Scientist: A phenylalanine near the target's N terminus has several binder side chains gathered around it. The target is the cyanophage baseplate Pam3 plug gp18 domain-containing protein, and its partner is an 86-residue minibinder.

Target sequence: MANFYEIPFSPAPQAFRVTLSGVEYTLTVQYRAADDAGWMLDIADANGAPIIGGLPLVTGTDLLAPYAYLGLGGRLWVQGADNPDNTPTFDDLGVGSHVLWVTD

Starting binder: SLRIELFSYDEEDYKSEDDLKDAMKKKAKKVIDKAKKDGIKEQLVLVTVRRLEGGEIKYQTLYASYDAKKDKDEVELKILPVANPN

Folding the sequences together gives this model.
């Protein structure tokens, strides 16, 4: 059975540390307002060295599938606030919408 | 192949914690039963509960799930754990 964890984002541009499957990362999110591209995630290691940059927080797919070669050990899923298929808005990230770390 | 459904509840709409839990569990079971009929391989049901604690509004997120590979469901709602924050 899969295990589900929420990554505790807030609806603000931010950087914070989180431990995912025993490994510490620095996560950074920024909102691209210019073209309504939405929330973008950068993943860095504990020392700030970049691993994945510019990952759009969209629904309906495992965001880490193209990066399986990195062996991060989990899937990254996003659920929209009122409609689970809708991309998180500027105001609802981590409030009504959820970013989920999923392990087997 | 992961399907996600979300439902929201307000504890003030229910007379007791047991009534609230029963409503949420019945809904989660309905969704999981439908996922089985629809041939869904993985189903996640998220449930958000609005709670009033000491005059402050707080939200609690619970989940139930189904995994077709294991032919097993977890209709009991569990608190959605937060990744180890630092």
């Amino acid at each position: 059975m899969a295990n589900f964890y929420e990554i505790p984002f807030s609806p603000a541009p931010q950087a914070f540390r989180v431990t995912l499957s025993g490994v510490e990362y620095t996560l950074t999110v920024q909102y691209r307002a210019a073209d309504d591209a939405g929330w973008m995630l950068d993943i860095a290691d504990a020392n700030g060295a970049p691993i994945i940059g510019g990952l759009p927080l969209v629904t309906g797919t495992d965001l880490l599938a193209p990066y399986a070669y990195l062996g991060l050990g989990g899937r990254l899923w996003v659920q929209g606030a009122d409609n689970p298929d809708n991309t998180p808005t500027f105001d609802d990230l981590g409030v009504g919408s959820h970013v989920l770390w999923v392990t087997d | 192949s992961l399907r996600i459904e979300l439902f929201s509840y307000d504890e003030e709409d229910y007379k007791s914690e047991d009534d609230l839990k029963d409503a949420m569990k019945k809904k989660a079971k309905k969704v999981i039963d439908k996922a089985k009929k629809d041939g869904i391989k993985e189903q996640l049901v998220l449930v958000t509960v609005r709670r009033l604690e000491g005059g402050e509004i707080k939200y609690q997120t619970l989940y139930a799930s189904y995994d077709a590979k294991k032919d097993k469901d977890e209709v009991e709602l569990k608190i959605l754990p937060v990744a180890n924050p630092n």

Colleague: That is target Phe4, met by binder Leu2, Leu44, Tyr63 and Leu80. All structures and binding changes here are computed, not measured. Each step is compared with the baseline, the best design so far.

Scientist: Binder Ile4, on the first strand, rests against target Gln79 and Pro84. Would swapping isoleucine 4 to valine give me a better binder?

Colleague: No, a far worse one is predicted. Valine keeps Gln79 but loses Pro84, suggesting that reach matters here.

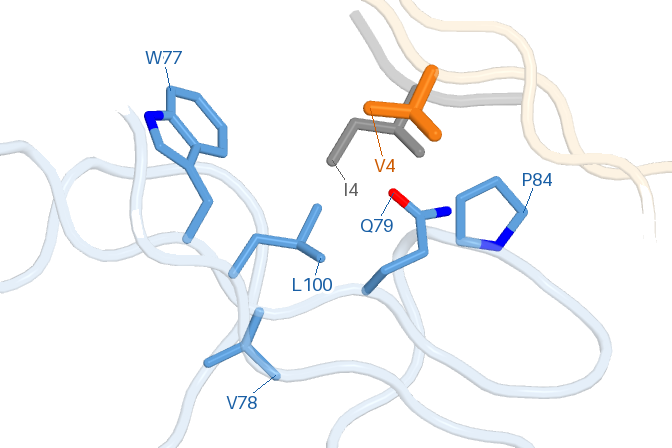
Isoleucine 4 to valine, old side chain gray and new orange, with target residues including Gln79 and Pro84 in blue. Each close-up shows one of several predicted models, with close polar atoms joined by dashes; the text counts only contacts that most of the models share.

Scientist: Binder Ser65, on the third strand, grazes target Met1 and Phe4. Does serine 65 to leucine bind more tightly?

Colleague: No, far less tightly in the prediction. No reliable bound arrangement emerges, so contacts cannot explain why.

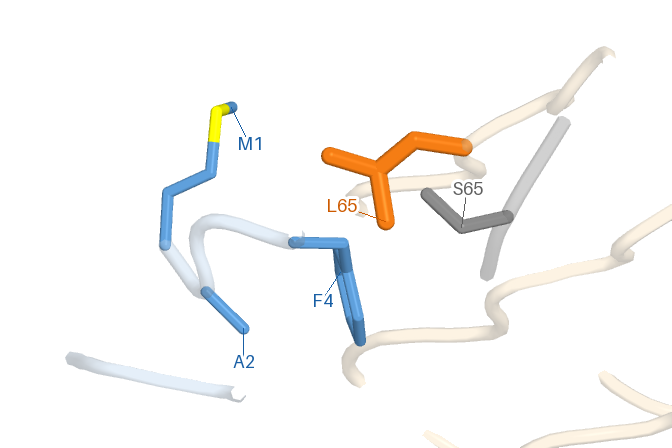
Serine 65 to leucine, beside target Met1, Ala2 and Phe4.

Scientist: Binder Thr48, on the second strand, just brushes target His98. What happens to binding with threonine 48 to arginine?

Colleague: It likely goes up sharply, and this becomes the baseline. Arginine only skims target Val95 and Gly96, while binder Ser65 settles against target Phe4 and binder Leu80 against target Tyr5. Better overall seating may explain the gain.

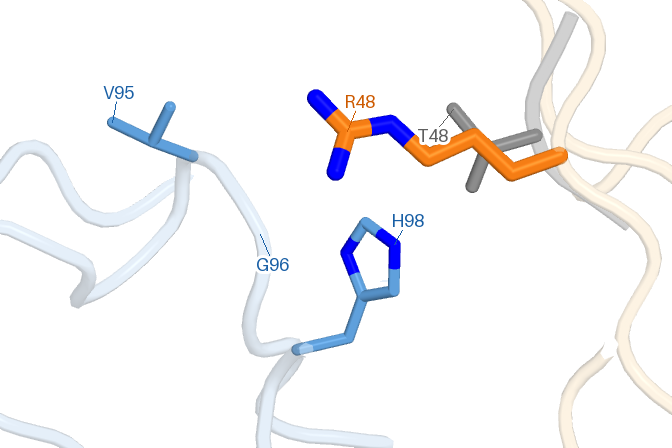
Threonine 48 to arginine, near target Val95, Gly96 and His98.

Scientist: Binder Glu5, on the first strand, lightly touches target Pro84. What is the expected effect of glutamate 5 to isoleucine?

Colleague: Essentially none is expected, so the baseline stays. Isoleucine makes the same faint contact, probably too peripheral to matter.

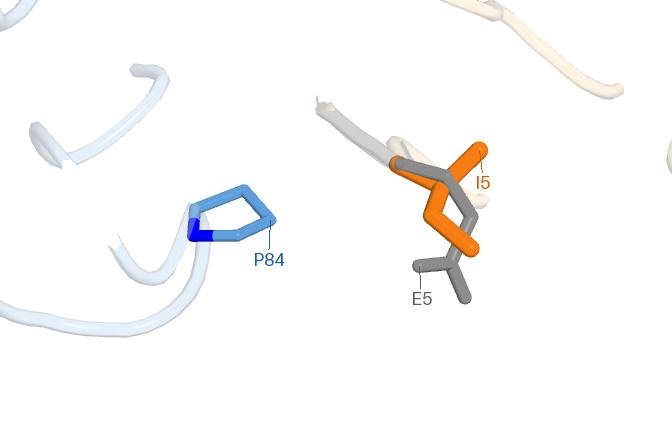
Glutamate 5 to isoleucine, near target Pro84.

Scientist: Take leucine 2 to phenylalanine, glutamate 5 to leucine, lysine 70 to aspartate and proline 81 to tyrosine. First-strand Leu2 meets target Phe4 and Trp77, and Glu5 grazes Pro84. In the binder's loops, Lys70 meets target Met1, and Pro81 meets Phe4, Tyr5 and Glu6. Does this variant bind more or less avidly?

Colleague: Far less avidly, by prediction. Phenylalanine adds target Arg75 and Val102, and leucine still grazes Pro84. Aspartate nearly loses Met1, and tyrosine keeps only the backbone hydrogen bond to Glu6. Binder Tyr63 gains a hydrogen bond to target Phe4, but the additions apparently fail to compensate. No single swap can be blamed.

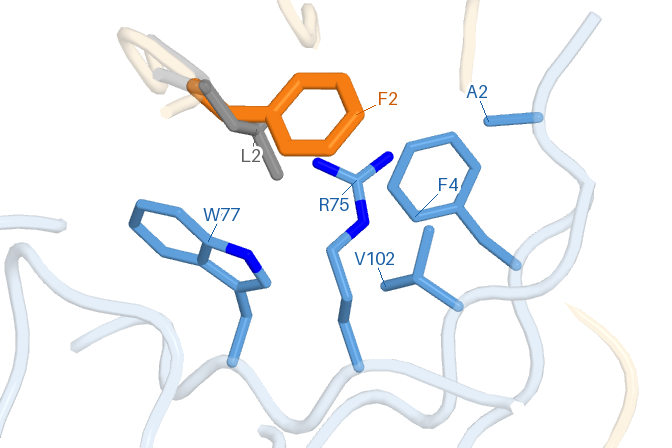
Leucine 2 to phenylalanine, among target Phe4, Arg75, Trp77 and Val102.

Scientist: Binder Thr61, on the third strand, brushes target His98. Binder Ser65 and Pro81 lean on target Phe4, and terminal Asn86 pairs backbones with target Arg17. Would ordering threonine 61 to histidine, serine 65 to methionine, proline 81 to valine and asparagine 86 to glutamine together give a better binder?

Colleague: No, a much worse one is expected. The complex is too uncertain to reveal contacts or a culprit.

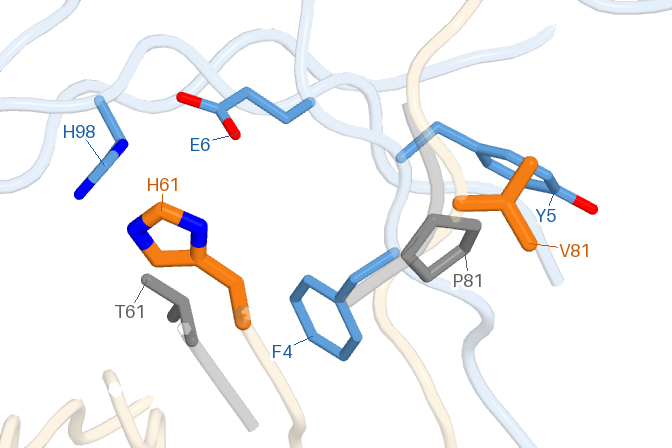
Proline 81 to valine and threonine 61 to histidine, with target Phe4, Tyr5, Glu6 and His98.

Scientist: With binder Ser65 against target Phe4, does serine 65 to proline tighten binding?

Colleague: No, it is modelled as about equally tight, and serine stays. Proline contacts both Met1 and Phe4 on the target, though its poor suitability for strands might offset that.

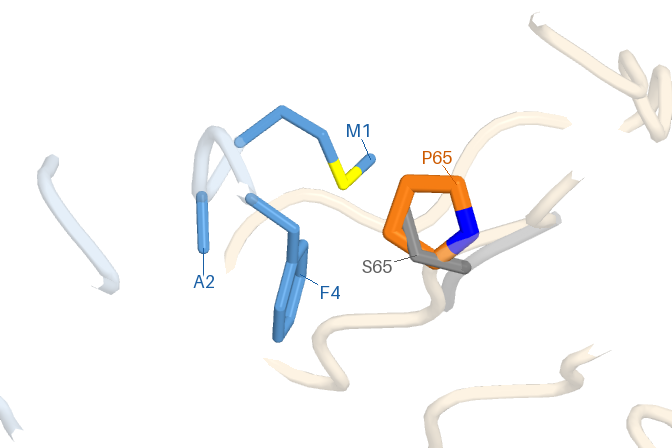
Serine 65 to proline, beside target Met1, Ala2 and Phe4.

Scientist: Binder Leu44, on the second strand, also presses on target Phe4. What happens with leucine 44 to methionine?

Colleague: Binding likely drops steeply. Methionine retains Phe4 and adds target Leu100, so the contacts don't explain it. Perhaps branched, less flexible leucine fits better.

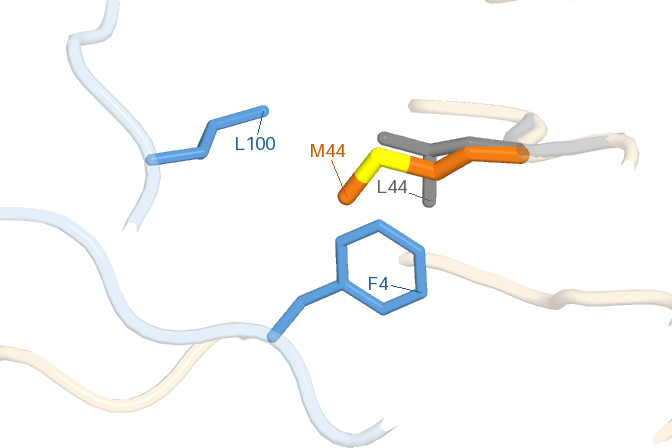
Leucine 44 to methionine, with target Phe4 and Leu100.

Scientist: Second-strand Leu46 lies against target Gln79. In the binder's tail, Leu80 contacts target Phe4, Tyr5, Glu6 and Leu100, while Ala83 and Asn84 pair backbones with target Glu6 and Thr19 respectively. What should I expect from leucine 46 to asparagine, leucine 80 to valine, alanine 83 to histidine and asparagine 84 to tryptophan?

Colleague: They are expected to diminish binding greatly, leaving no dependable placement. Losing hydrophobic packing from the leucines is plausible, but the swaps cannot be separated.

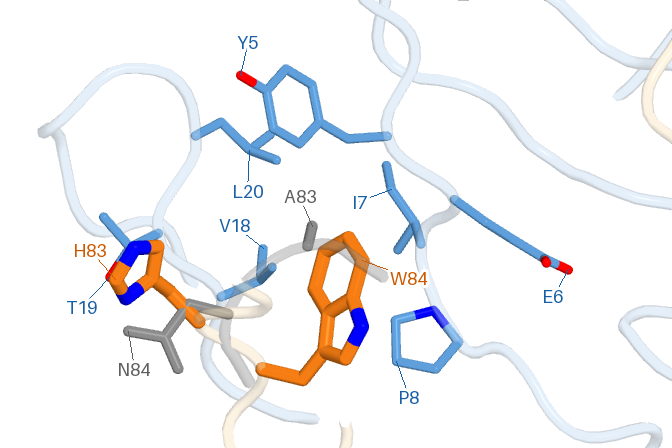
Asparagine 84 to tryptophan and alanine 83 to histidine, near target Glu6, Val18 and Thr19.

Scientist: Binder Pro81 sits on target Phe4 and Tyr5 and bonds to the Glu6 backbone. Is proline 81 to lysine more or less avid?

Colleague: More avid, the prediction says, and it joins the baseline. Lysine keeps the backbone bond but gives up the packing. Binder Tyr63 now hydrogen-bonds to target Phe4's backbone, and binder Leu80 reaches target His98. The tail may settle better, although tyrosine and valine here appear in losing combinations, so removing proline may not suffice.

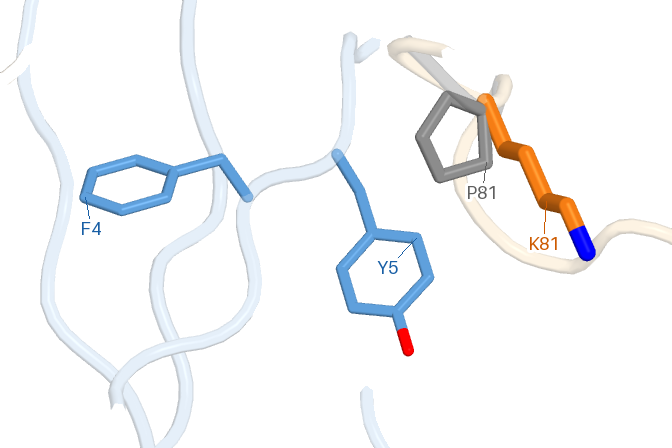
Proline 81 to lysine, beside target Phe4 and Tyr5.

Scientist: Binder Ile4 still touches target Gln79 and Pro84. Would ordering isoleucine 4 to methionine improve the binder?

Colleague: No, an equivalent one is predicted, so isoleucine stays. Methionine holds both contacts and adds target Trp77, consistent with reaching Pro84 being what counts.

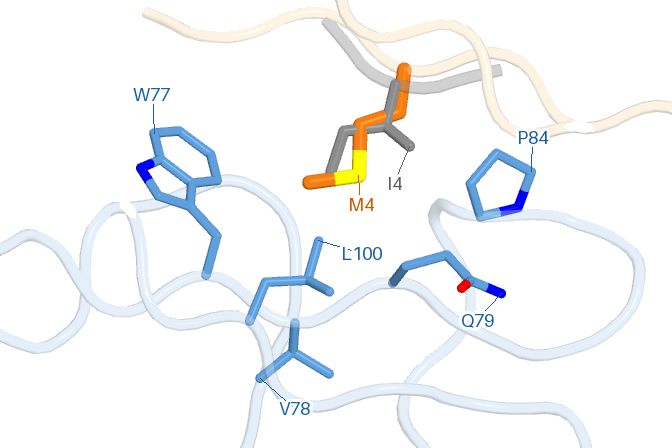
Isoleucine 4 to methionine, with target Trp77, Gln79 and Pro84.

Scientist: Binder Arg48 now rests on target Gly96 and hydrogen-bonds to its backbone. Does arginine 48 to histidine bind more tightly?

Colleague: No, far less tightly, as modelled. Histidine bonds to target His98 instead, binder Tyr63 loses its hydrogen bond, and binder Asp67 approaches the similarly negative target Asp104. The shorter side chain may shift the binder unfavorably.

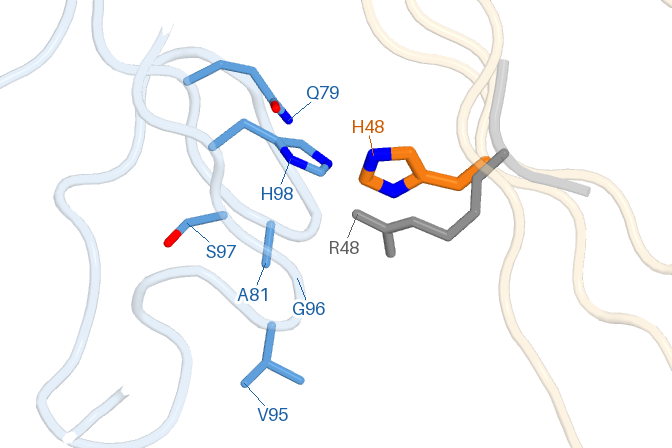
Arginine 48 to histidine, near target Gln79, Gly96 and His98.

Scientist: Binder Leu46, Arg48, third-strand Tyr63 and Ala83 engage target Gln79, Gly96, Phe4 and Glu6 respectively. What happens with leucine 46 to asparagine, arginine 48 to leucine, tyrosine 63 to leucine and alanine 83 to leucine?

Colleague: Binding likely falls a long way, and no trustworthy complex appears. Leucine cannot make the side-chain hydrogen bonds of arginine or tyrosine, which may contribute, but nothing isolates the cause.

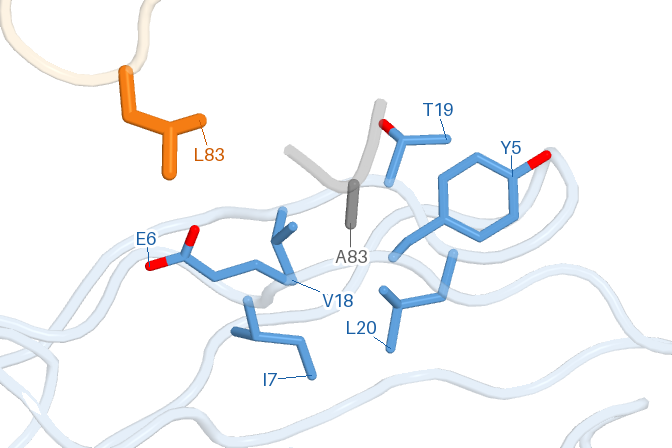
Alanine 83 to leucine, overlaid on the earlier design's pose, near target Tyr5, Ile7 and Val18.

Scientist: Given binder Arg48's hold on target Gly96, what is the expected effect of arginine 48 to serine?

Colleague: It is expected to diminish binding. Serine makes no lasting target contact. Like threonine and histidine, it probably lacks arginine's reach.

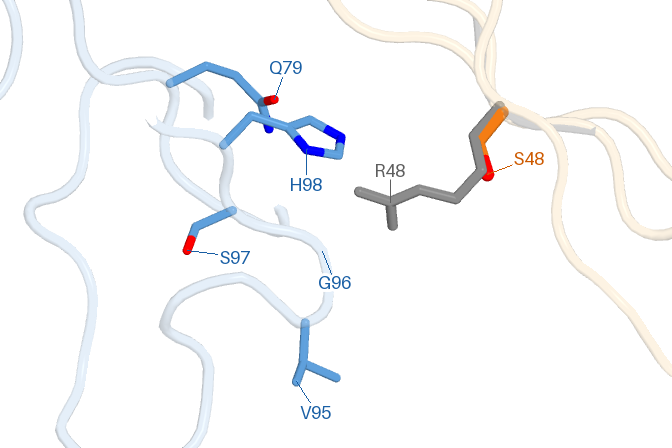
Arginine 48 to serine, near target Gln79, Gly96 and His98.

Scientist: Binder Leu2 meets target Phe4 and Trp77, while binder Leu46, Ala83 and Asn84 meet target Gln79, Glu6 and Thr19 respectively. Do leucine 2 to methionine, leucine 46 to valine, alanine 83 to glycine and asparagine 84 to histidine make binding more or less avid?

Colleague: Much less avid, by prediction. All those contacts persist, so they offer no explanation. Looser packing or a floppier tail might be responsible.

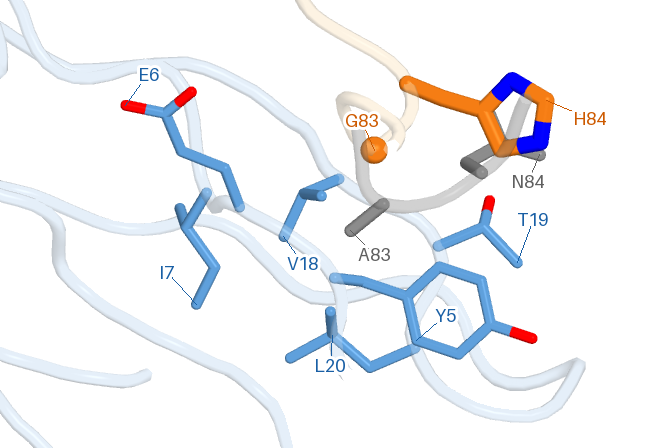
Alanine 83 to glycine and asparagine 84 to histidine, with target Glu6, Val18 and Thr19.

Scientist: Binder Ser8 and Leu62, on the first and third strands, have no stable target contact. Binder Ser65 touches target Phe4, and Ala83 pairs backbones with target Glu6. Would serine 8 to lysine, leucine 62 to phenylalanine, serine 65 to tyrosine and alanine 83 to phenylalanine give a better binder?

Colleague: Yes, a better one is predicted, and all four enter the baseline. Lys8 forms a salt bridge with target Asp82, and Tyr65 covers target Met1, Ala2 and Phe4. Phe83 keeps the backbone bond and nestles among target Tyr5, Ile7, Val18, Leu20 and Trp101. Binder Phe62 stays off the interface, while Arg48 gains a hydrogen bond to target Gln79. Hydrophobic burial and charge pairing could both help, but the credit belongs to the set.

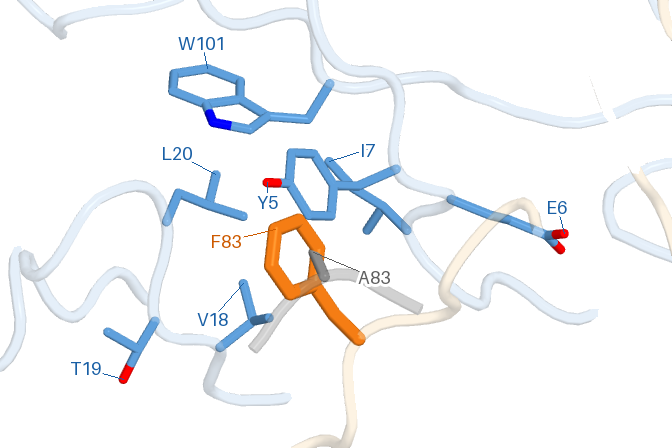
Alanine 83 to phenylalanine, among target Tyr5, Ile7, Val18, Leu20 and Trp101.

Scientist: Which design is best overall?

Colleague: That one, predicted to bind far better than the start. It carries Lys8, Arg48, Phe62, Tyr65, Lys81 and Phe83.

Final binder: SLRIELFKYDEEDYKSEDDLKDAMKKKAKKVIDKAKKDGIKEQLVLVRVRRLEGGEIKYQTFYAYYDAKKDKDEVELKILKVFNPN

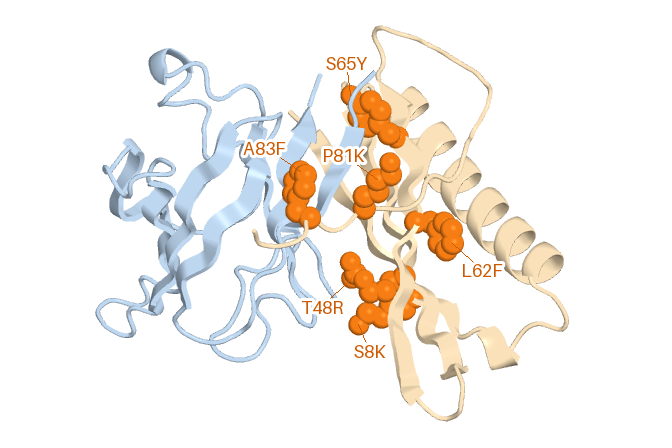
The final complex, target pale blue and binder pale orange, with side chains that differ from the start as orange spheres.

Scientist: So what does this target want from a binder?

Colleague: The predictions favor surrounding target Phe4 with binder Leu2, Leu44, Tyr63 and Leu80, and pairing the backbone at binder positions 81 and 83 with target Glu6. Single swaps support a long hydrogen-bond donor, arginine, at 48, lysine over proline at 81, and isoleucine or methionine at 4 to reach target Pro84. Aromatics at 65 and 83 and a positive charge at 8 are favored only as part of a group. On the binder, the predictions argue against shortening 4 or 48, methionine at 44 and leucine at 65, and against assuming that extra contacts mean tighter binding.